Student: The target is the YgiT-type zinc finger domain-containing protein.

Target sequence: MSIFNLFKRSDIECPRCLGKGFVDWEDIVRLNRQLKWVPAPCAYCDAAGKVHEEMLSKVAVDCMYLTIDLPESVIEKIKEGDKETIEKGQQRELFIDQLIQYAAHHYLNKNMDAESIANLYLSTEEESALFSVTREELIQYIQGVIELKKSELN

Starting binder: MEKINEKALRRFYRENRKEIRAARREGDREKLISLLKEAVSEDGKPVTEEEEAEIKRIVARMFLNLR

Predicted complex (target, then binder):
């Protein structure tokens, strides 16, 4: 029925997962999200592999905070353009970027290990009380930053 | 590279979708770690220390990205 093939013109292959419905390691490297994402069902297309064309103007393909880890209601608000929800996501992205820079600086320039960096961070950063993460989780994340920096030096 | 196998992460999400969402809402890190260990484990063998560390990093990332 050729009539309705017409309609699918507003649906495009999901550019985050390239139609797979699942974001894999190749997608993560392509989108420069190695410290921020792990393989998971694609939140951009809700694992469908396709999105409406309008999505491209609403949410960036590489939007760091739009992941399957969020509650469904939050994902929906981001996709609807809810300003408060988006601002919160942007604040989290800025925090994550600053944490990565902090960890990399102290590893590369001060020869500190992940536990030492985490302890220093928690003792000096006033915003540390804002997060639900534990000290062990912070250490594990910083270790991931260090491992990436090690691979870049070799 | 010390990356978790993509197939294990596919199983984790496919088989546990409701439990993952509940654990995230409740902050239940131990449940998420347990589910990931089950998905990563091969042939009934315990996960390695490196796999466990990567699992903990995955869970940490989930909570760093919340709210």
């Amino acid at each position: 029925m050729s009539i309705f093939n017409l309609f699918k013109r507003s649906d495009i292959e999901c550019p985050r997962c390239l139609g797979k419905g699942f974001v894999d390691w190749e997608d993560i490297v392509r989108l420069n999200r190695q410290l921020k994402w792990v393989p998971a069902p694609c939140a951009y297309c809700d694992a469908a592999g396709k999105v409406h064309e309008e999505m491209l103007s609403k949410v960036a393909v590489d939007c760091m905070y739009l992941t399957i880890d969020l509650p469904e209601s939050v994902i929906e608000k981001i996709k609807e353009g809810d300003k408060e929800t988006i601002e919160k996501g942007q604040q989290r992205e800025l925090f994550i970027d600053q944490l990565i820079q902090y960890a990399a600086h102290h590893y590369l320039n001060k020869n500190m290990d992940a536990e030492s960096i985490a302890n220093l961070y928690l003792s000096t950063e006033e915003e540390s009380a804002l997060f639900s993460v534990t000290r062990e989780e912070l250490i594990q994340y910083i270790q991931g930053v260090i491992e990436l920096k090690k691979s870049e030096l070799n | 590279m010390e990356k978790i196998n993509e197939k294990a992460l596919r199983r984790f999400y496919r088989e546990n979708r409701k439990e993952i969402r509940a654990a995230r809402r409740e902050g239940d890190r131990e449940k998420l770690i347990s589910l990931l260990k089950e998905a990563v484990s091969e042939d009934g063998k315990p996960v390695t220390e490196e796999e466990e560390a990567e699992i903990k990093r995955i869970v940490a990332r989930m909570f760093l990205n919340l709210r």

Tutor: Every structure and effect here is a computer prediction, and none has been confirmed by experiment.

Student: What does R10->Y/K56->L do to the starting binder?

Tutor: The predicted effect is positive, and this mutant becomes the running best. Binder position 10 still rests against the target's F22, and position 56 against its Q140. Tyrosine may suit an aromatic neighbour, and leucine may settle helix 3, where the binder's A60 now reaches the target's Y141. Neither substitution can be credited separately.

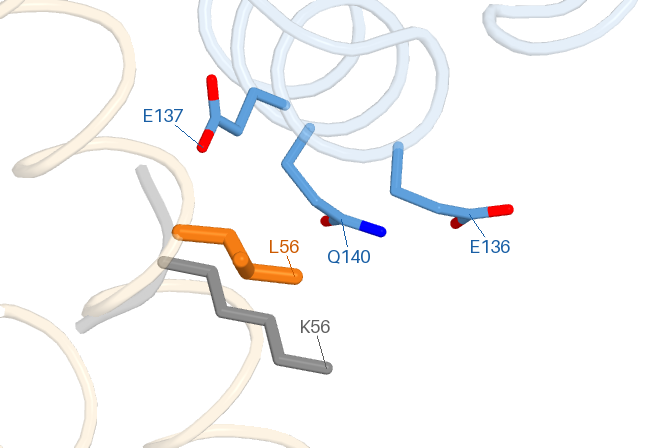
K56->L beside target E136, E137 and Q140, with the old side chain gray, the new one orange and target residues blue. Each close-up shows one of several predicted models, with close polar atoms joined by dashes; some don't hold up in repeat predictions, and the text doesn't count them.

Student: What about A53->L/F63->Q?

Tutor: Its predicted effect is negative, so the running best stands. In helix 3, L53 makes fuller contact with the target's Q140, but Q63 loses the backbone hydrogen bond that F63 makes to the target's S132. Losing that bond, or the ring, may outweigh the added packing.

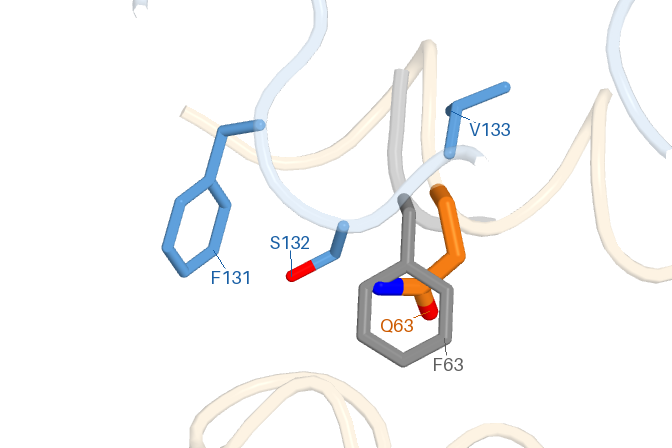
F63->Q near target F131, S132 and V133.

Student: How does R29->K/N65->F fare?

Tutor: The predicted effect is strongly negative, and both are dropped. Lysine keeps the salt bridge to target E137 and the bond to the S132 backbone, but loses contact with T134. F65 trades a hydrogen bond to target T67 for packing against K36, M64 and I96. Arginine's reach or asparagine's polar group could be what is missing.

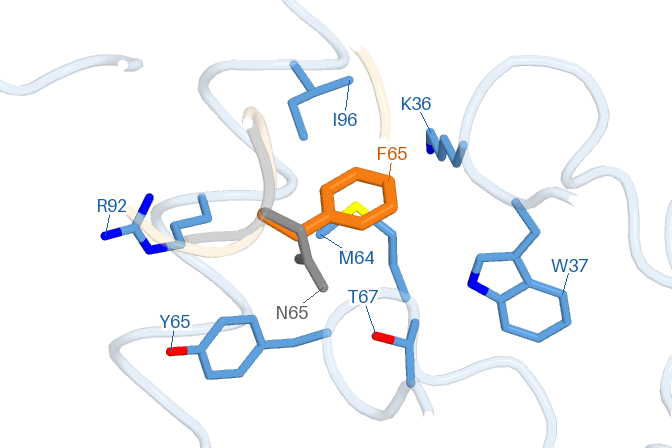
N65->F among target K36, M64, T67 and I96.

Student: And L64->F/R67->Q?

Tutor: This is neutral in the predictions and is not kept. F64 occupies leucine's hydrophobic patch of target I96, L99, V133 and Y141, adding F95 but losing a backbone bond to R92. Q67 replaces a like-charge encounter with target R92 by a hydrogen bond, with no net benefit for the pair.

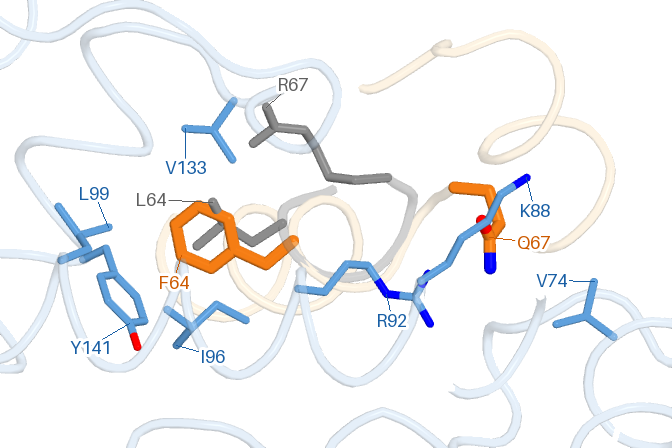
L64->F/R67->Q with target K88, R92, I96, L99, V133 and Y141.

Student: What happens with R29->I/R57->L/R61->F?

Tutor: It has a large negative predicted effect and is discarded. The binder cannot be placed reliably, so its new contacts are unknown. Hydrophobic side chains cannot reproduce R29's salt bridge to target E137 or R57's hydrogen bond to the target's Q140 backbone, which may contribute.

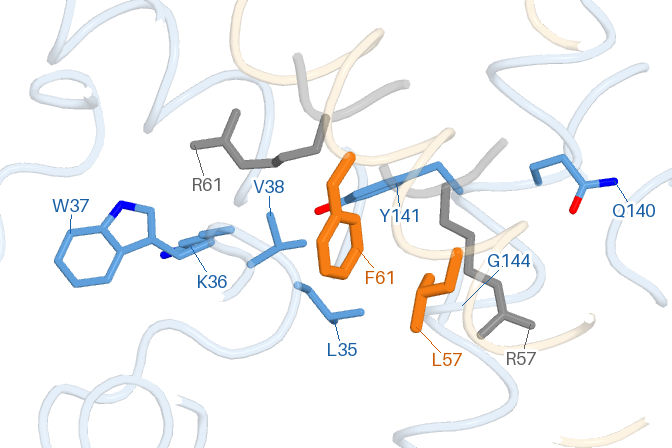
R57->L/R61->F with target L35, V38, Q140 and Y141.

Student: What does M1->I/M62->A/F63->L give?

Tutor: A strongly negative predicted effect, leaving the running best unchanged. I1 draws back from target E147, and A62 loses a glancing contact with D69, while L63 keeps the backbone bond to target S132. Those small changes hardly explain the drop, though lost packing elsewhere, against target E137 and Y141, suggests a shifted fit.

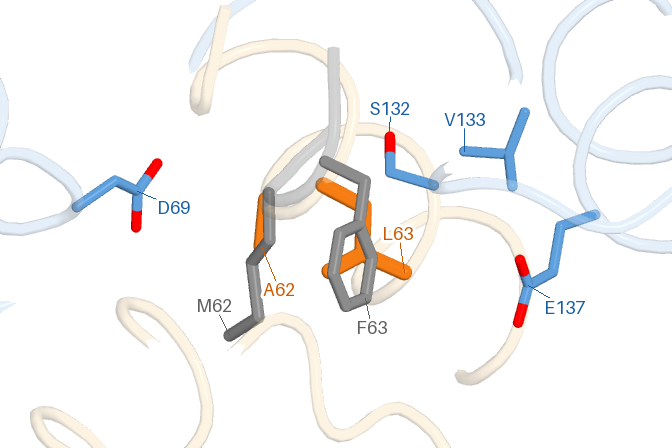
M62->A/F63->L near target D69, S132, V133 and E137.

Student: How about L9->P/R29->K/L64->I?

Tutor: The predicted effect is sharply negative, so none is retained. There is no trustworthy arrangement of the complex to inspect. The original residues touch target P39, E137 and the I96 patch, respectively. Proline lacks a backbone NH and could disrupt helix 1, but R29->K also appears in an earlier strongly negative mutant.

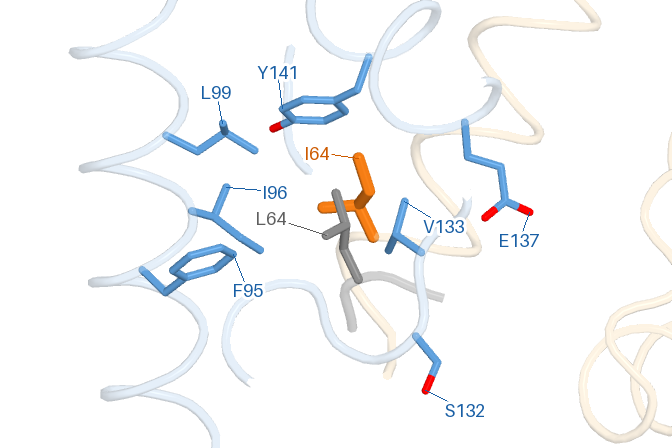
L64->I with target I96, L99, V133 and Y141.

Student: And E6->N/R61->I/L64->F?

Tutor: Here the predicted effect is positive, and all three enter the running best. N6 removes a negative charge beside target D24, keeps the hydrogen bond to W25's backbone and adds one to E26. Where R61 lies against only target Y141, I61 also meets L35, K36, W37 and V38, a largely hydrophobic stretch. F64 gains target F131 but loses L99. Since L64->F is also part of a neutral mutant, the other two are likelier contributors.

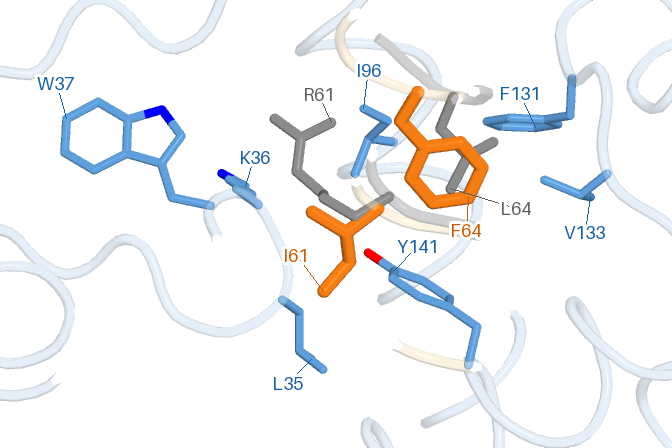
R61->I/L64->F among target L35, K36, W37, F131 and Y141.

Student: What comes of N6->L/N65->P/R67->V?

Tutor: The predicted effect is negative by a wide margin, and the mutant is set aside. L6 touches target D24 and P39 but gives up the hydrogen bonds to W25 and E26. V67 loses bonds to target R92 and S132, although P65's backbone picks up R92. Lost polar contacts are a plausible cause, as is proline's constraint on the loop.

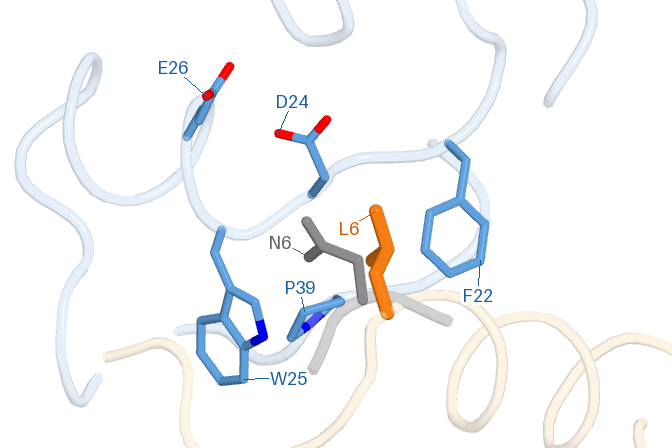
N6->L beside target D24, W25, E26 and P39.

Student: What about L9->F/Y13->W?

Tutor: The predicted effect is positive, making this the running best. On helix 1, F9 keeps target W25 and P39 and adds V38. W13 exchanges tyrosine's hydrogen bond to target D69 for one to the P39 backbone, and extends its packing from A40, P41 and I68 to F22 and D69. Together, the larger aromatics seem to cover these target loops more fully.

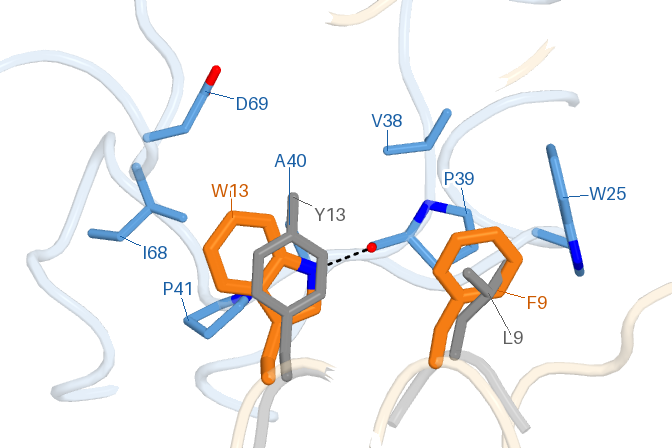
L9->F/Y13->W against target W25, V38, P39, P41 and D69.

Student: How does A53->K/I58->V compare?

Tutor: The prediction is essentially unchanged, and so the running best stays. K53 still touches target Q140, and the smaller V58 still reaches target V38, suggesting some latitude at these helix 3 positions.

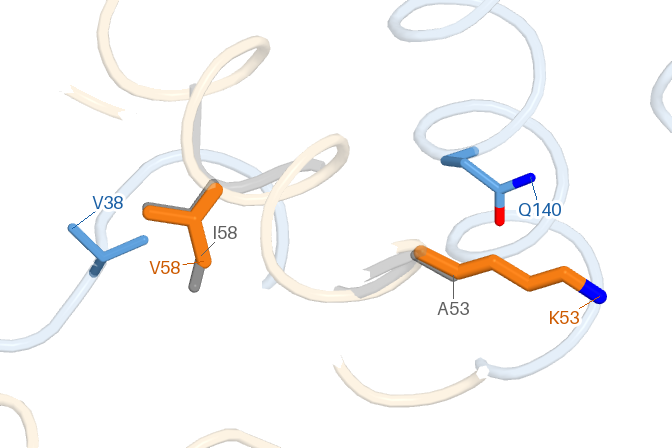
A53->K/I58->V beside target V38 and Q140.

Student: And K3->P/R67->Q?

Tutor: The predicted effect is neutral, and neither is adopted. P3 loses a faint contact with target E147, while Q67 gains a backbone bond to target R92. Both original side chains lie in terminal loops and only graze the target, which may explain the tolerance.

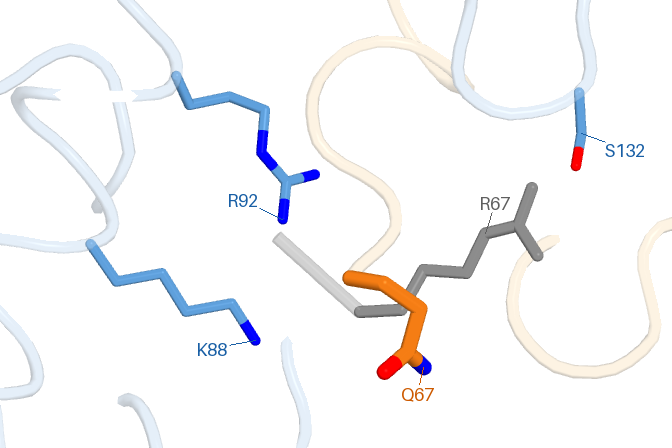
R67->Q near target K88, R92 and S132.

Student: What does R21->K/I61->F/N65->S do?

Tutor: Its predicted effect is negative, so it is not carried forward. K21 keeps hydrogen bonds to the target backbone at I68 and L70 but loses the E72 salt bridge. F61, despite its size, loses target K36, W37 and V38, perhaps through a poorer shape match. The shorter S65 no longer bonds to target Y65 or T67. Any of these could matter.

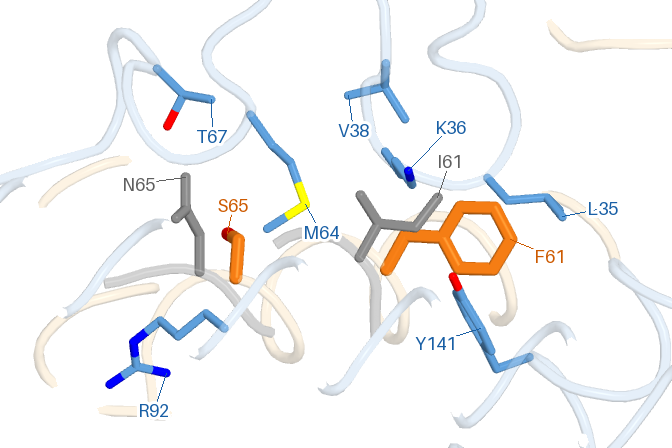
I61->F/N65->S with target L35, K36, V38, T67 and Y141.

Student: How about I61->A/M62->Q?

Tutor: That also has a negative predicted effect and is dropped. A61 keeps target Y141 but no longer reaches the stretch from L35 to V38. Binder position 62 only brushes the target either way, so the lost isoleucine packing is the likelier cause.

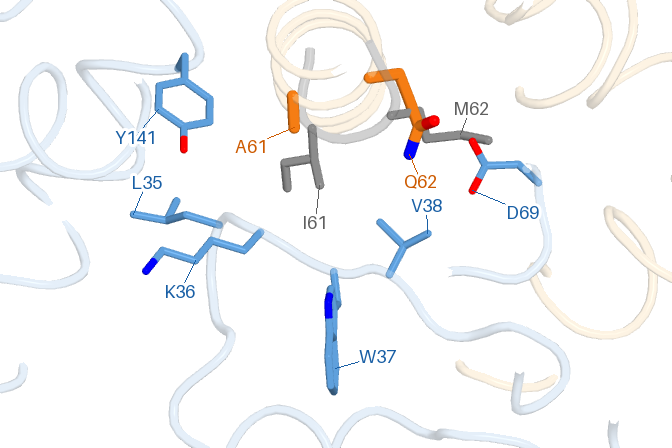
I61->A/M62->Q near target L35, W37, V38, D69 and Y141.

Student: What happens with R57->Y/I58->V/R67->Q?

Tutor: There is no clear predicted effect, and the running best holds. Y57 loses the salt bridge to target E147 and the bond to Q140's backbone, but still lies along Q140, Y141 and G144 and adds L35. Packing may compensate for the polar losses. V58 retains target V38, and Q67 remains peripheral.

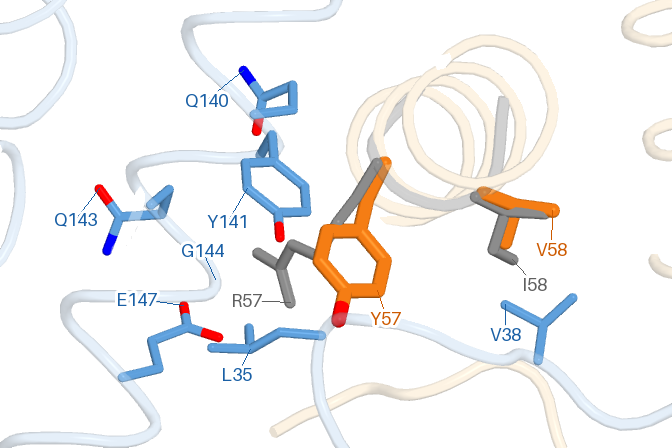
R57->Y/I58->V with target L35, V38, Q140, Y141 and E147.

Student: And I4->E/R17->S?

Tutor: The predicted effect is negative, so both are left behind. In the opening loop, E4 loses the backbone hydrogen bond to target W25. In helix 1, S17 loses both the salt bridge to target D46 and the contact with I68. Neither new residue engages the target consistently, and either could be responsible.

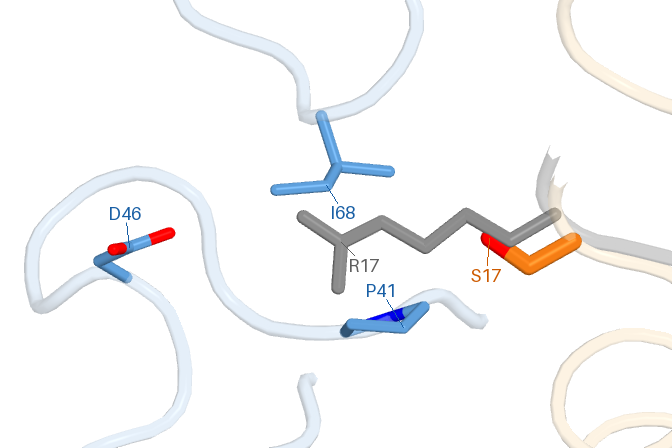
R17->S near target P41, D46 and I68.

Student: What does I4->V/L56->I give?

Tutor: A neutral predicted effect, with no change to the running best. V4 preserves the backbone bond to target W25, and I56 keeps target E137 and Q140 while adding E136. These similar hydrophobic side chains appear to do much the same job.

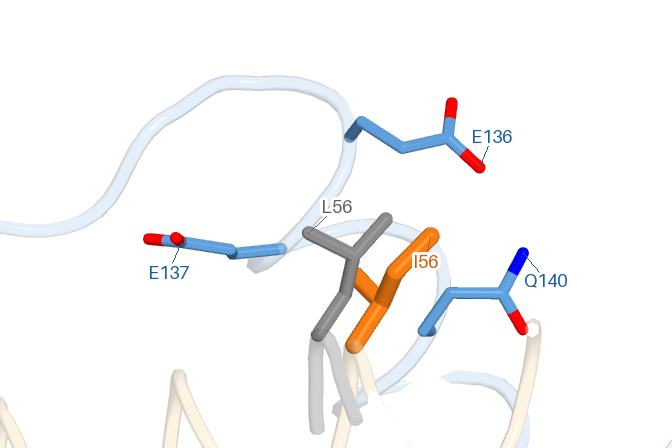
L56->I beside target E136, E137 and Q140.

Student: How does R17->L/F64->H fare?

Tutor: It is predicted to be about level with the running best and does not replace it. L17 loses the salt bridge to target D46 but, unlike serine, still touches I68, so that bridge may be dispensable. H64 keeps only target I96 and Y141. The contacts do not explain why its losses cost so little.

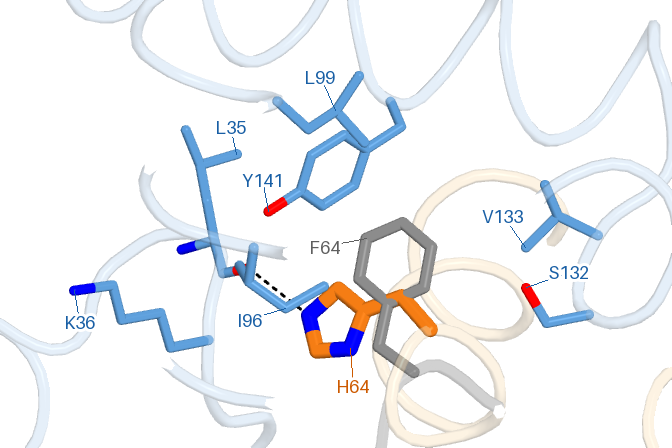
F64->H among target I96, L99, V133 and Y141.

Student: What about A53->K/F64->L?

Tutor: The predicted effect is again neutral, and neither is kept. K53 stays against target Q140. L64 loses target F131 and the backbone bond to R92 but still covers I96, L99, V133 and Y141, which suggests that this patch does not require a ring.

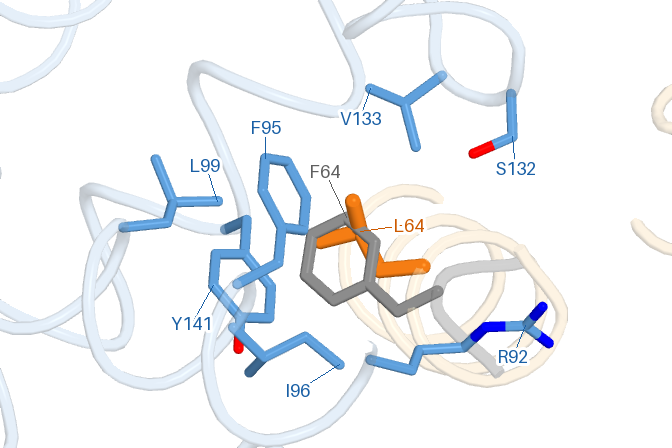
F64->L with target R92, I96, L99, V133 and Y141.

Student: Which design is best overall?

Tutor: It is the one combining R10->Y/K56->L, E6->N/R61->I/L64->F and L9->F/Y13->W. Relative to the start, the predicted effect is strongly positive, and the interface is modelled with confidence.

Final binder: MEKINNKAFYRFWRENRKEIRAARREGDREKLISLLKEAVSEDGKPVTEEEEAEILRIVAIMFFNLR

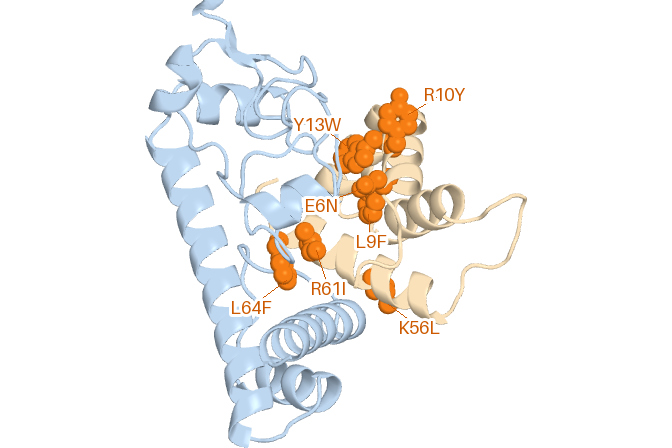
The final complex, with the target pale blue, the binder pale orange and side chains that differ from the start as orange spheres.

Student: So what does this target want from a binder?

Tutor: The substitutions come in groups, so each position's role is an inference. On binder helix 1, the predictions favor aromatics at 9, 10 and 13, covering target F22, W25 and V38 through P41, and a neutral hydrogen-bonding residue such as asparagine at 6, beside the target's acidic D24 and E26. On helix 3, they favor leucine or isoleucine at 56 and isoleucine at 61, which spans from the target's L35 loop to Y141.

Around that packing, they favor keeping the binder's R21 for target E72, R29 for target E137, N65 for target T67, and F63, since every mutant altering one of these has a negative effect. Isoleucine or valine suits binder position 4. There is more freedom at 58 and 64, with valine tolerated at the former and leucine, phenylalanine or histidine at the latter.

The predictions argue against an acidic or purely hydrophobic residue at binder position 6, alanine or phenylalanine at 61, proline within helix 1, and replacing several interface arginines with hydrophobic residues at once.